The target is a type II toxin-antitoxin system VapC family toxin from an unclassified member of the Nitrososphaerota.

Target sequence: MGQSIALDTCVVIAMLERPGLARSLRSSLRGKRAGVVLPDTVLSEVRRVRGHGARTVLARVERLLGRRVSVAVTGAAHRRHAGEIRSRYAVCHAGDNLIVAVCSSLDLVLVTFDRMLLQACSFVGIAALHPAEMGGL

Starting binder sequence: MIRIIQGDPVETKKGKERVVIVEFDGIGKRMTGKSDDLLSKEDDKEFEELIKKMQEINEKYPDDPEKAKKEVEKVAKKYGAEIDEFEVRQ

A model of the two together, with the target as the first chain:
């Protein structure tokens, strides 16, 4: 059974805009039972940056990956955990810490282009991969 | 833990619709929603309102799971869910 993944905002946006990346990610998941999760804060960021509504984004990501995608809803427990992460390692944005907290609570591999976030995950002990490394799932 | 999952499209008298599942701790409630390759702004708004309502529950009851479950059930019902409890896989 494969470990499930979460997609960072930058990856979602890139998938929507670059068909080659979307195909590569879909191929990397082929034959694996890995679930795909979008934290609610990722949906909010895509809406802010690109104006796409949350249900539309979810549907497009599902179509591009050929599998069901779920939304993880954050709350006070995730904010508390994110605060603990921030106090130990100063990650660039509060949103990044919250995404990491979601991945920790659900045992997800975070997929992101952000090298600072990859490094932060390594220090905190959260599995994270650049999209080019997804063959190792 | 609250997750929002879209189910498979089903044929209805109004056309194809997707079931939207609100899961609390692995047990889900179903609602009917639109299933369309191109969703309207109204569909996005309704979905975002659902997410916001669930966020509010997670904010208000982080340490009271019985109360959180009751509130999740109320919100799901208000958004048109037919109550049918089941375990959600994945």

Nothing here is measured: every structure and every effect on binding is a computed prediction.

## Mutant 1

With R3E, E48A, E59K and Q90P, predicted affinity is far lower, and the binder cannot be placed with confidence. Originally, its Glu48 and Glu59 form salt bridges with target Arg47 and Arg79, while Arg3 and Gln90 only graze the target. Both bridging groups are removed, but the loss cannot be assigned to any one mutation. The starting design is kept.

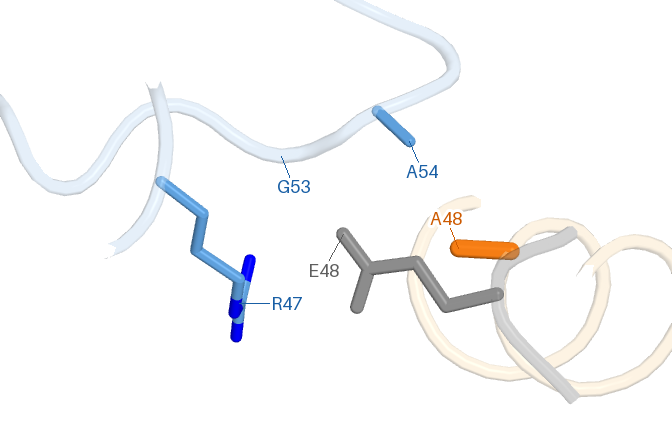
E48A overlaid on the earlier pose near target Arg47 and Ala54, with the old side chain gray, the new one orange and target residues blue. Only one of the repeated predictions is pictured each time, with dashes for its possible hydrogen bonds; the text counts only contacts that most of the models share.

## Mutant 2

G33Y, F47E and N58Q are predicted to be very damaging, leaving no reliable pose. In the starting design, which is retained, Phe47 on the binder's first helix rests against target Ala54, Arg55, Leu58 and Val71. A charged glutamate probably suits this largely nonpolar patch poorly. Lengthening binder Asn58 could also disturb its hydrogen bond to the target Val73 backbone.

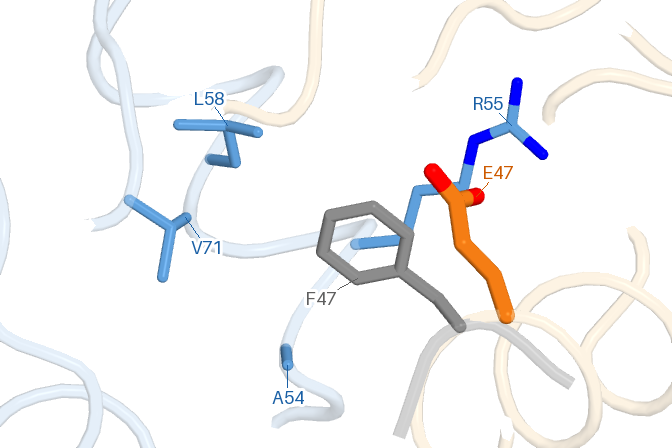
F47E overlaid on the earlier pose, with target Ala54, Arg55, Leu58 and Val71.

## Mutant 3

The mutant carrying Q6L, K29F and D43A is predicted to bind more tightly and becomes the best design so far. Gln6, on the binder's first strand, packs against target Leu58. Leucine extends this to Arg55 and Ala59 and makes a backbone hydrogen bond to Arg68. Binder Ala43 also sits closer against target Arg55, while Phe29 makes no lasting contact. Fuller nonpolar packing is a plausible source of the gain.

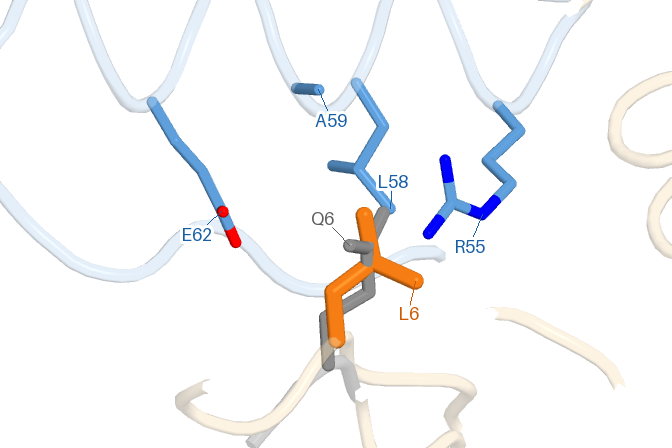
Q6L beside target Arg55, Leu58, Ala59 and Glu62.

## Mutant 4

M1L, I2Y, R18N and D36Q bring a large predicted loss and are dropped. Binder Met1 lies against target Ala72, His78 and Leu106, contacts that the shorter, branched leucine gives up. Tyr2 still touches target Val73 but lacks the backbone hydrogen bond made by Ile2. Asn18 trades a salt bridge with target Glu62 for a hydrogen bond to Arg55. The loosened N-terminus is a likely contributor.

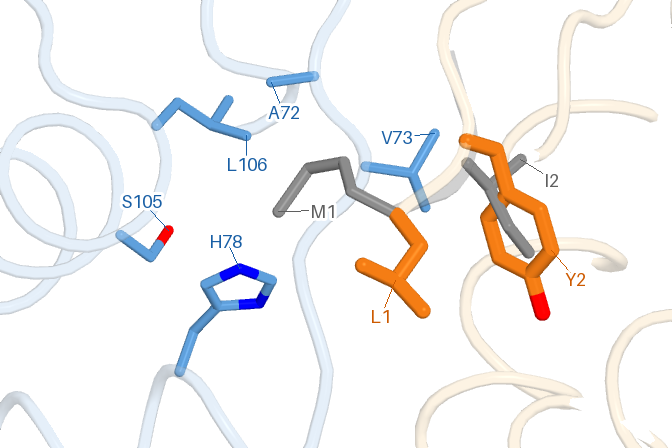
M1L and I2Y with target Ala72, Val73, His78 and Leu106.

## Mutant 5

R18M and E59K together leave predicted affinity about the same and are not adopted. Binder Arg18 pairs with target Glu62 but lies near the like-charged Arg55. Methionine removes both the attraction and the repulsion and packs against Arg55. Binder Lys59 loses the salt bridge to target Arg79. These effects may offset each other, but that bridge is evidently dispensable in this combination.

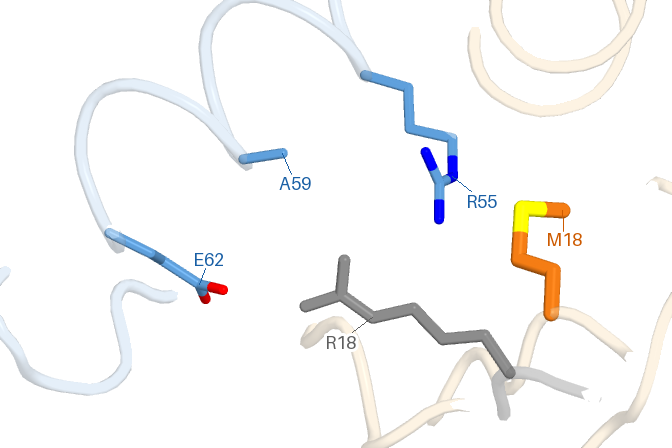
R18M near target Arg55, Ala59 and Glu62.

## Mutant 6

With N58R and Q90S, the binder is predicted to bind far more weakly, and its position becomes uncertain. Binder Asn58 hydrogen-bonds to the target Val73 backbone and touches Thr74, whereas Gln90 has no stable contact. Arginine may be too long for this close approach, as glutamine may be in mutant 2. Neither mutation is kept.

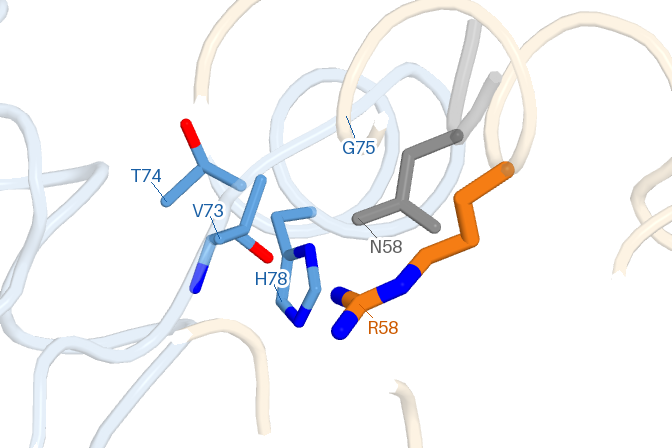
N58R overlaid on the earlier pose, with target Val73, Thr74, Gly75 and His78.

## Mutant 7

E59D with E82K is predicted to be advantageous, and both are carried forward. Binder Glu59 lies against target Gly75 and Ala76 and pairs with Arg79. The shorter aspartate keeps the salt bridge and adds a hydrogen bond to the Ala76 backbone, which may explain the gain. Binder position 82 makes no lasting contact before or after, though an indirect effect is possible.

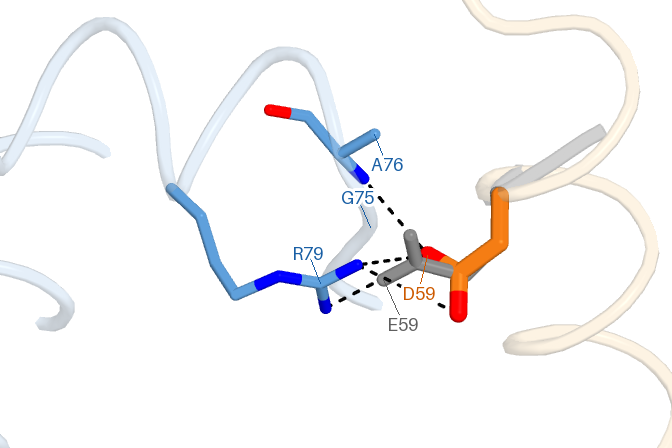
E59D beside target Gly75, Ala76 and Arg79.

## Mutant 8

Predicted affinity is much lower with D8E, D37Q and A43Y, so they are discarded. Binder Asp8 forms a salt bridge with target Arg68, which glutamate only brushes despite having the same charge. Binder positions 37 and 43 lose their faint contacts with target Arg55, and Leu39 leaves target Thr56. Poorer charge pairing or the bulk of tyrosine could be responsible.

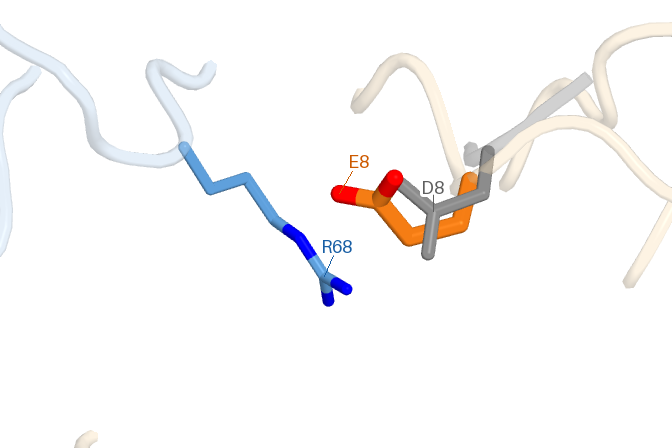
D8E and target Arg68.

## Mutant 9

The combination of R18A, Y79F and A81H is predicted to bind better and becomes the best design so far. Binder Arg18, by now without its salt bridge, still sits near target Arg55, and alanine plausibly relieves the repulsion. Binder positions 79 and 81 make no stable target contact. The gain comes even though binder Pro62 leaves target Ala76 and binder Asp63 loses a salt bridge with target Arg80.

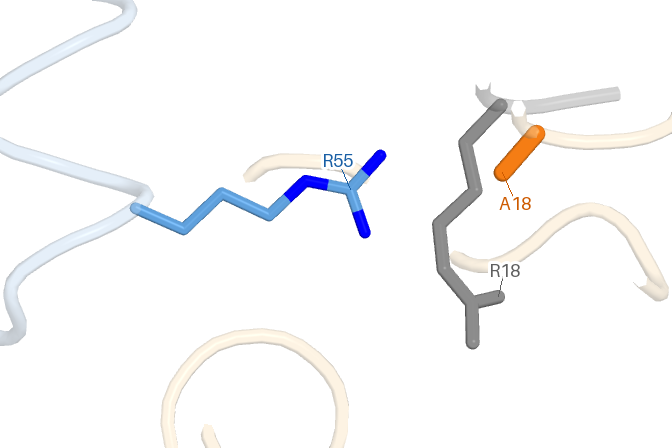
R18A next to target Arg55.

## Mutant 10

M1Q, I2V, E48Q and M54K produce a large predicted loss, with no trustworthy pose, and are rejected. Binder Met1 normally contacts target Ala72, His78 and Leu106, while Ile2 and Met54 both pack against Val73. Making these side chains polar or smaller probably weakens that nonpolar cluster. Glutamine at binder position 48 also removes the charge that pairs with target Arg47.

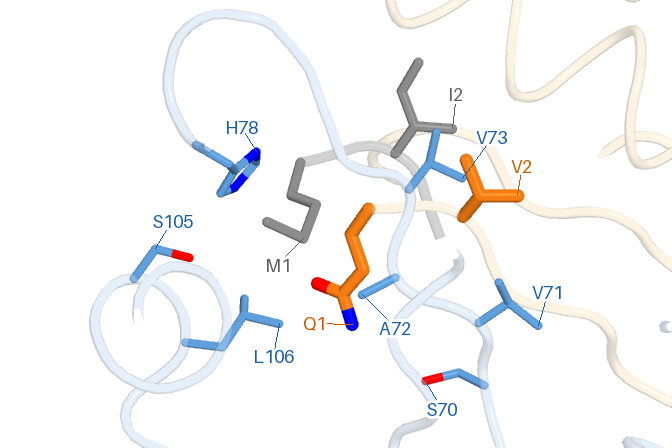
M1Q and I2V overlaid on the earlier pose, with target Ala72, Val73, His78 and Leu106.

## Mutant 11

R3K, L38R and E48A are predicted to be tolerated, with essentially no change, and the best design so far stands. Binder position 3 exchanges a hydrogen bond to target Ser70 for packing against Leu106, and Arg38 brings a like charge near target Arg55. Ala48 gives up all of the glutamate's contacts with target Arg47 and Ala54. E48A alone is therefore unlikely to explain the loss in mutant 1.

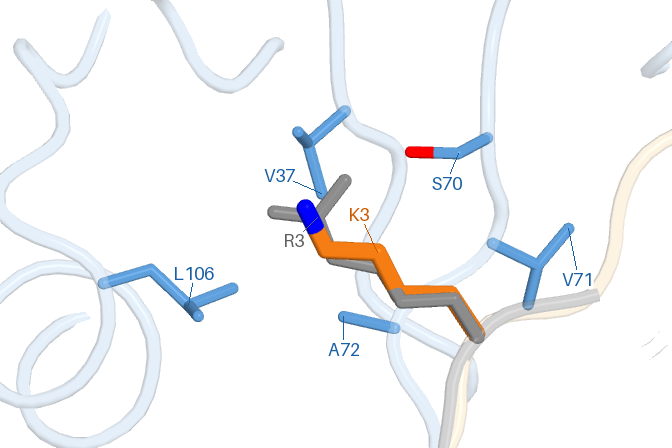
R3K with target Val37, Ser70, Val71, Ala72 and Leu106.

## Mutant 12

With I2M, L6Y and L39S, the binder is predicted to bind far worse and has no dependable pose. All alter nonpolar contacts: binder Ile2 with target Val73, Leu6 with target Arg55, Leu58 and Ala59, and Leu39 with target Thr56. Tyrosine may be too large for the space that leucine fills, although the other mutations could matter as much. None is retained.

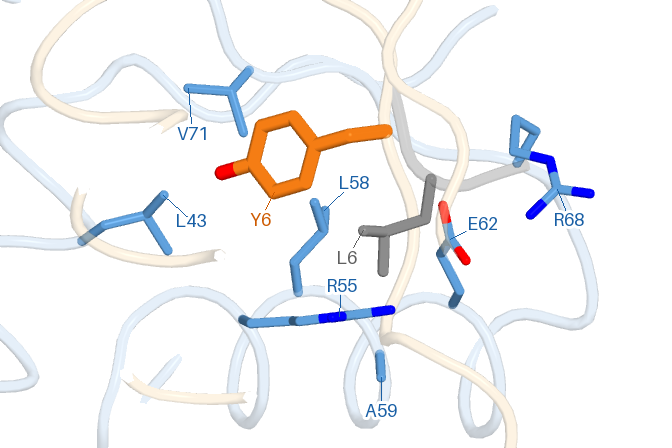
L6Y overlaid on the earlier pose, with target Arg55, Leu58, Ala59 and Glu62.

## Mutant 13

D44N with F47W is predicted to be severely damaging and is set aside. Binder Asn44 keeps the aspartate's hydrogen bonds to the backbone of target Ala54, Arg55 and Thr56, at the start of a helix. A neutral amide, however, is generally a weaker partner for such a helix end. Binder Trp47 keeps Arg55 and Leu58 but loses Ala54 and Val71, and neighboring Glu48 packs less well. Either charge or bulk could underlie the loss.

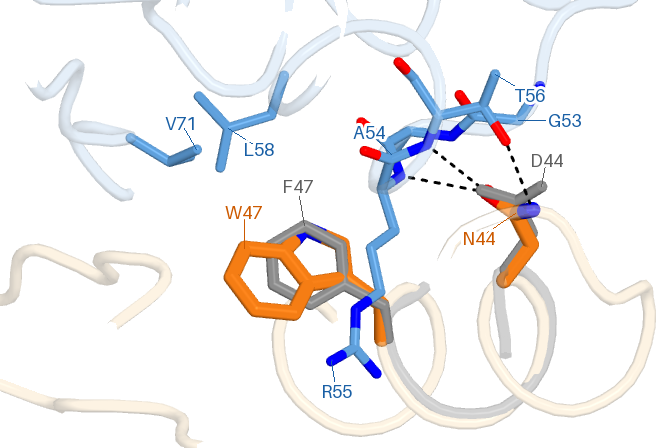
D44N and F47W with target Ala54, Arg55, Thr56, Leu58 and Val71.

## Mutant 14

R3W, T32I, K53E and E73K give a predicted gain, and all are carried forward. Binder Arg3 offers a hydrogen bond to target Ser70, whereas tryptophan spreads across Val37, Ser70, Val71, Ala72 and Leu106. Binder Ile51 also comes to rest against target Asp40. The other mutated residues make no lasting target contact, so the broad ring covering a mostly nonpolar surface is the likeliest cause.

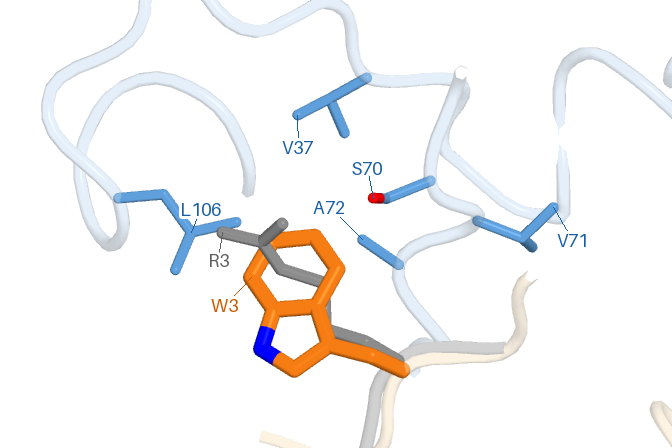
R3W against target Val37, Ser70, Val71, Ala72 and Leu106.

## Mutant 15

Predicted affinity is far lower with M1V, D44W and D59Y, and no pose is convincing. Valine lacks the reach of binder Met1 toward target His78 and Leu106. The aromatic rings replace small acids that hydrogen-bond to the target backbone, Asp44 at Arg55 and Thr56, and Asp59 at Ala76. They may crowd these sites, and the best design so far is unchanged.

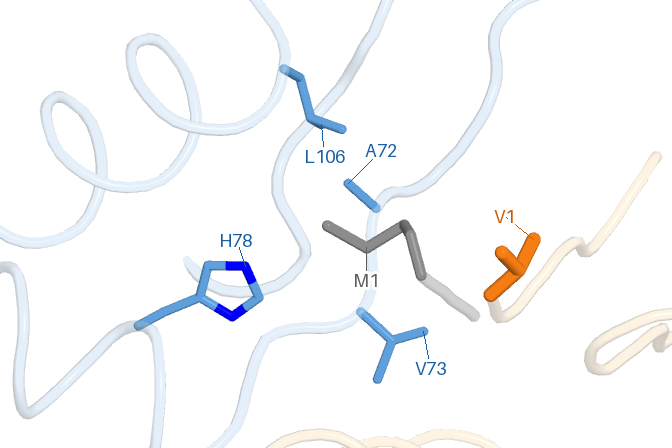
M1V overlaid on the earlier pose, with target Ala72, Val73, His78 and Leu106.

## Mutant 16

I4L, A43V and D44E are predicted to be highly damaging, leave the pose unresolved and are not kept. Binder Ile4 pairs backbone to backbone with target Val71 and packs against Val73, and leucine is less inclined to form a strand. Binder Ala43 only skims target Arg55. Glu44 preserves the charge, but its extra length may misplace the hydrogen bonds around target Thr56.

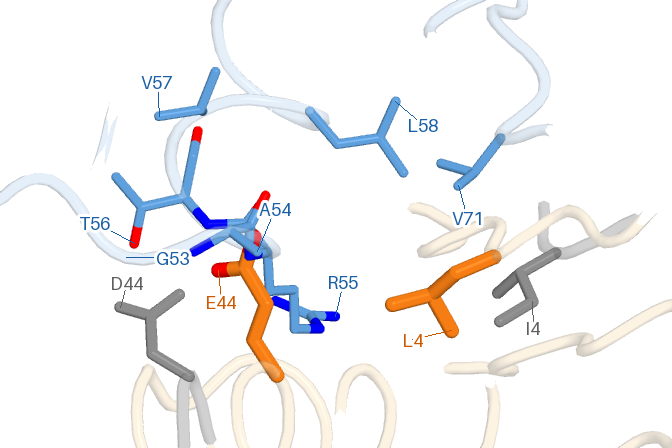
I4L and D44E overlaid on the earlier pose, with target Gly53, Arg55, Thr56 and Val71.

## Mutant 17

The mutant with L38H, A43D, F47H and M54R is predicted to bind much more weakly, without a credible pose, and is discarded. Binder positions 38 and 43 have only marginal contact with target Arg55. Phe47 packs against target Ala54, Arg55 and Leu58, and Met54 against Val73, so polar replacements at these two positions are the stronger suspects.

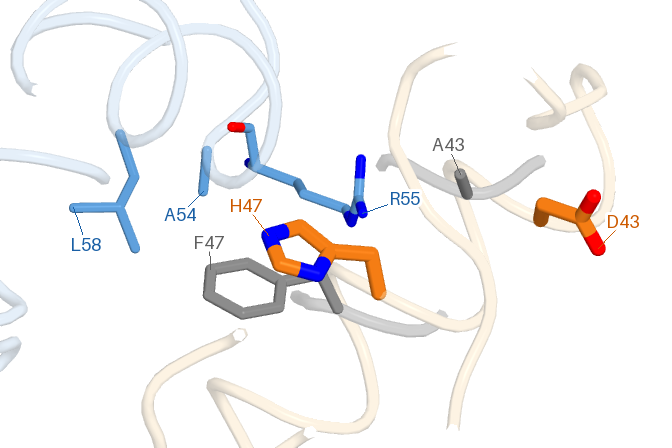
F47H and A43D overlaid on the earlier pose, with target Ala54, Arg55 and Leu58.

## The final design

The best design overall is mutant 14, which also carries the mutations of mutants 3, 7 and 9. It is predicted to bind far better than the starting design, with a confidently modelled interface.

Final sequence: MIWIILGDPVETKKGKEAVVIVEFDGIGFRMIGKSDDLLSKEADKEFEELIKEMQEINDKYPDDPEKAKKEVKKVAKKFGHKIDEFEVRQ

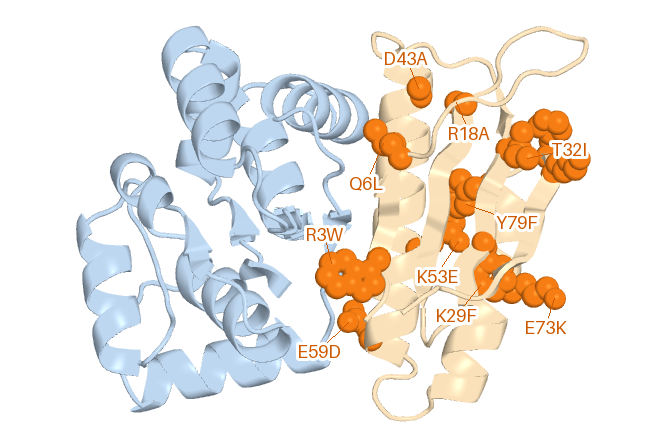
The final complex, with the target pale blue, the binder pale orange and side chains that differ from the start as orange spheres.

## What the target wants

The predictions favor a binder whose N-terminal segment pairs backbone to backbone with target Val71 and Val73 and presents nonpolar side chains. Met1 and Trp3 cover the surface around target Ala72 and Leu106, Ile2 and Ile4 meet Val73, and Leu6 fits against Leu58.

On the binder's first helix, they favor Phe47 against target Leu58, Met54 against Val73, and short polar side chains that reach the target backbone: Asp44 near Thr56, Asn58 at Val73 and Asp59 at Ala76. The salt bridges from binder positions 48 and 59 appear less critical.

The changes to avoid are polar replacements at binder positions 1, 47 and 54, larger rings at 47, longer side chains at 44 and 58, and probably arginine at 18, beside target Arg55. Because every mutant combines several mutations, these preferences remain inferences.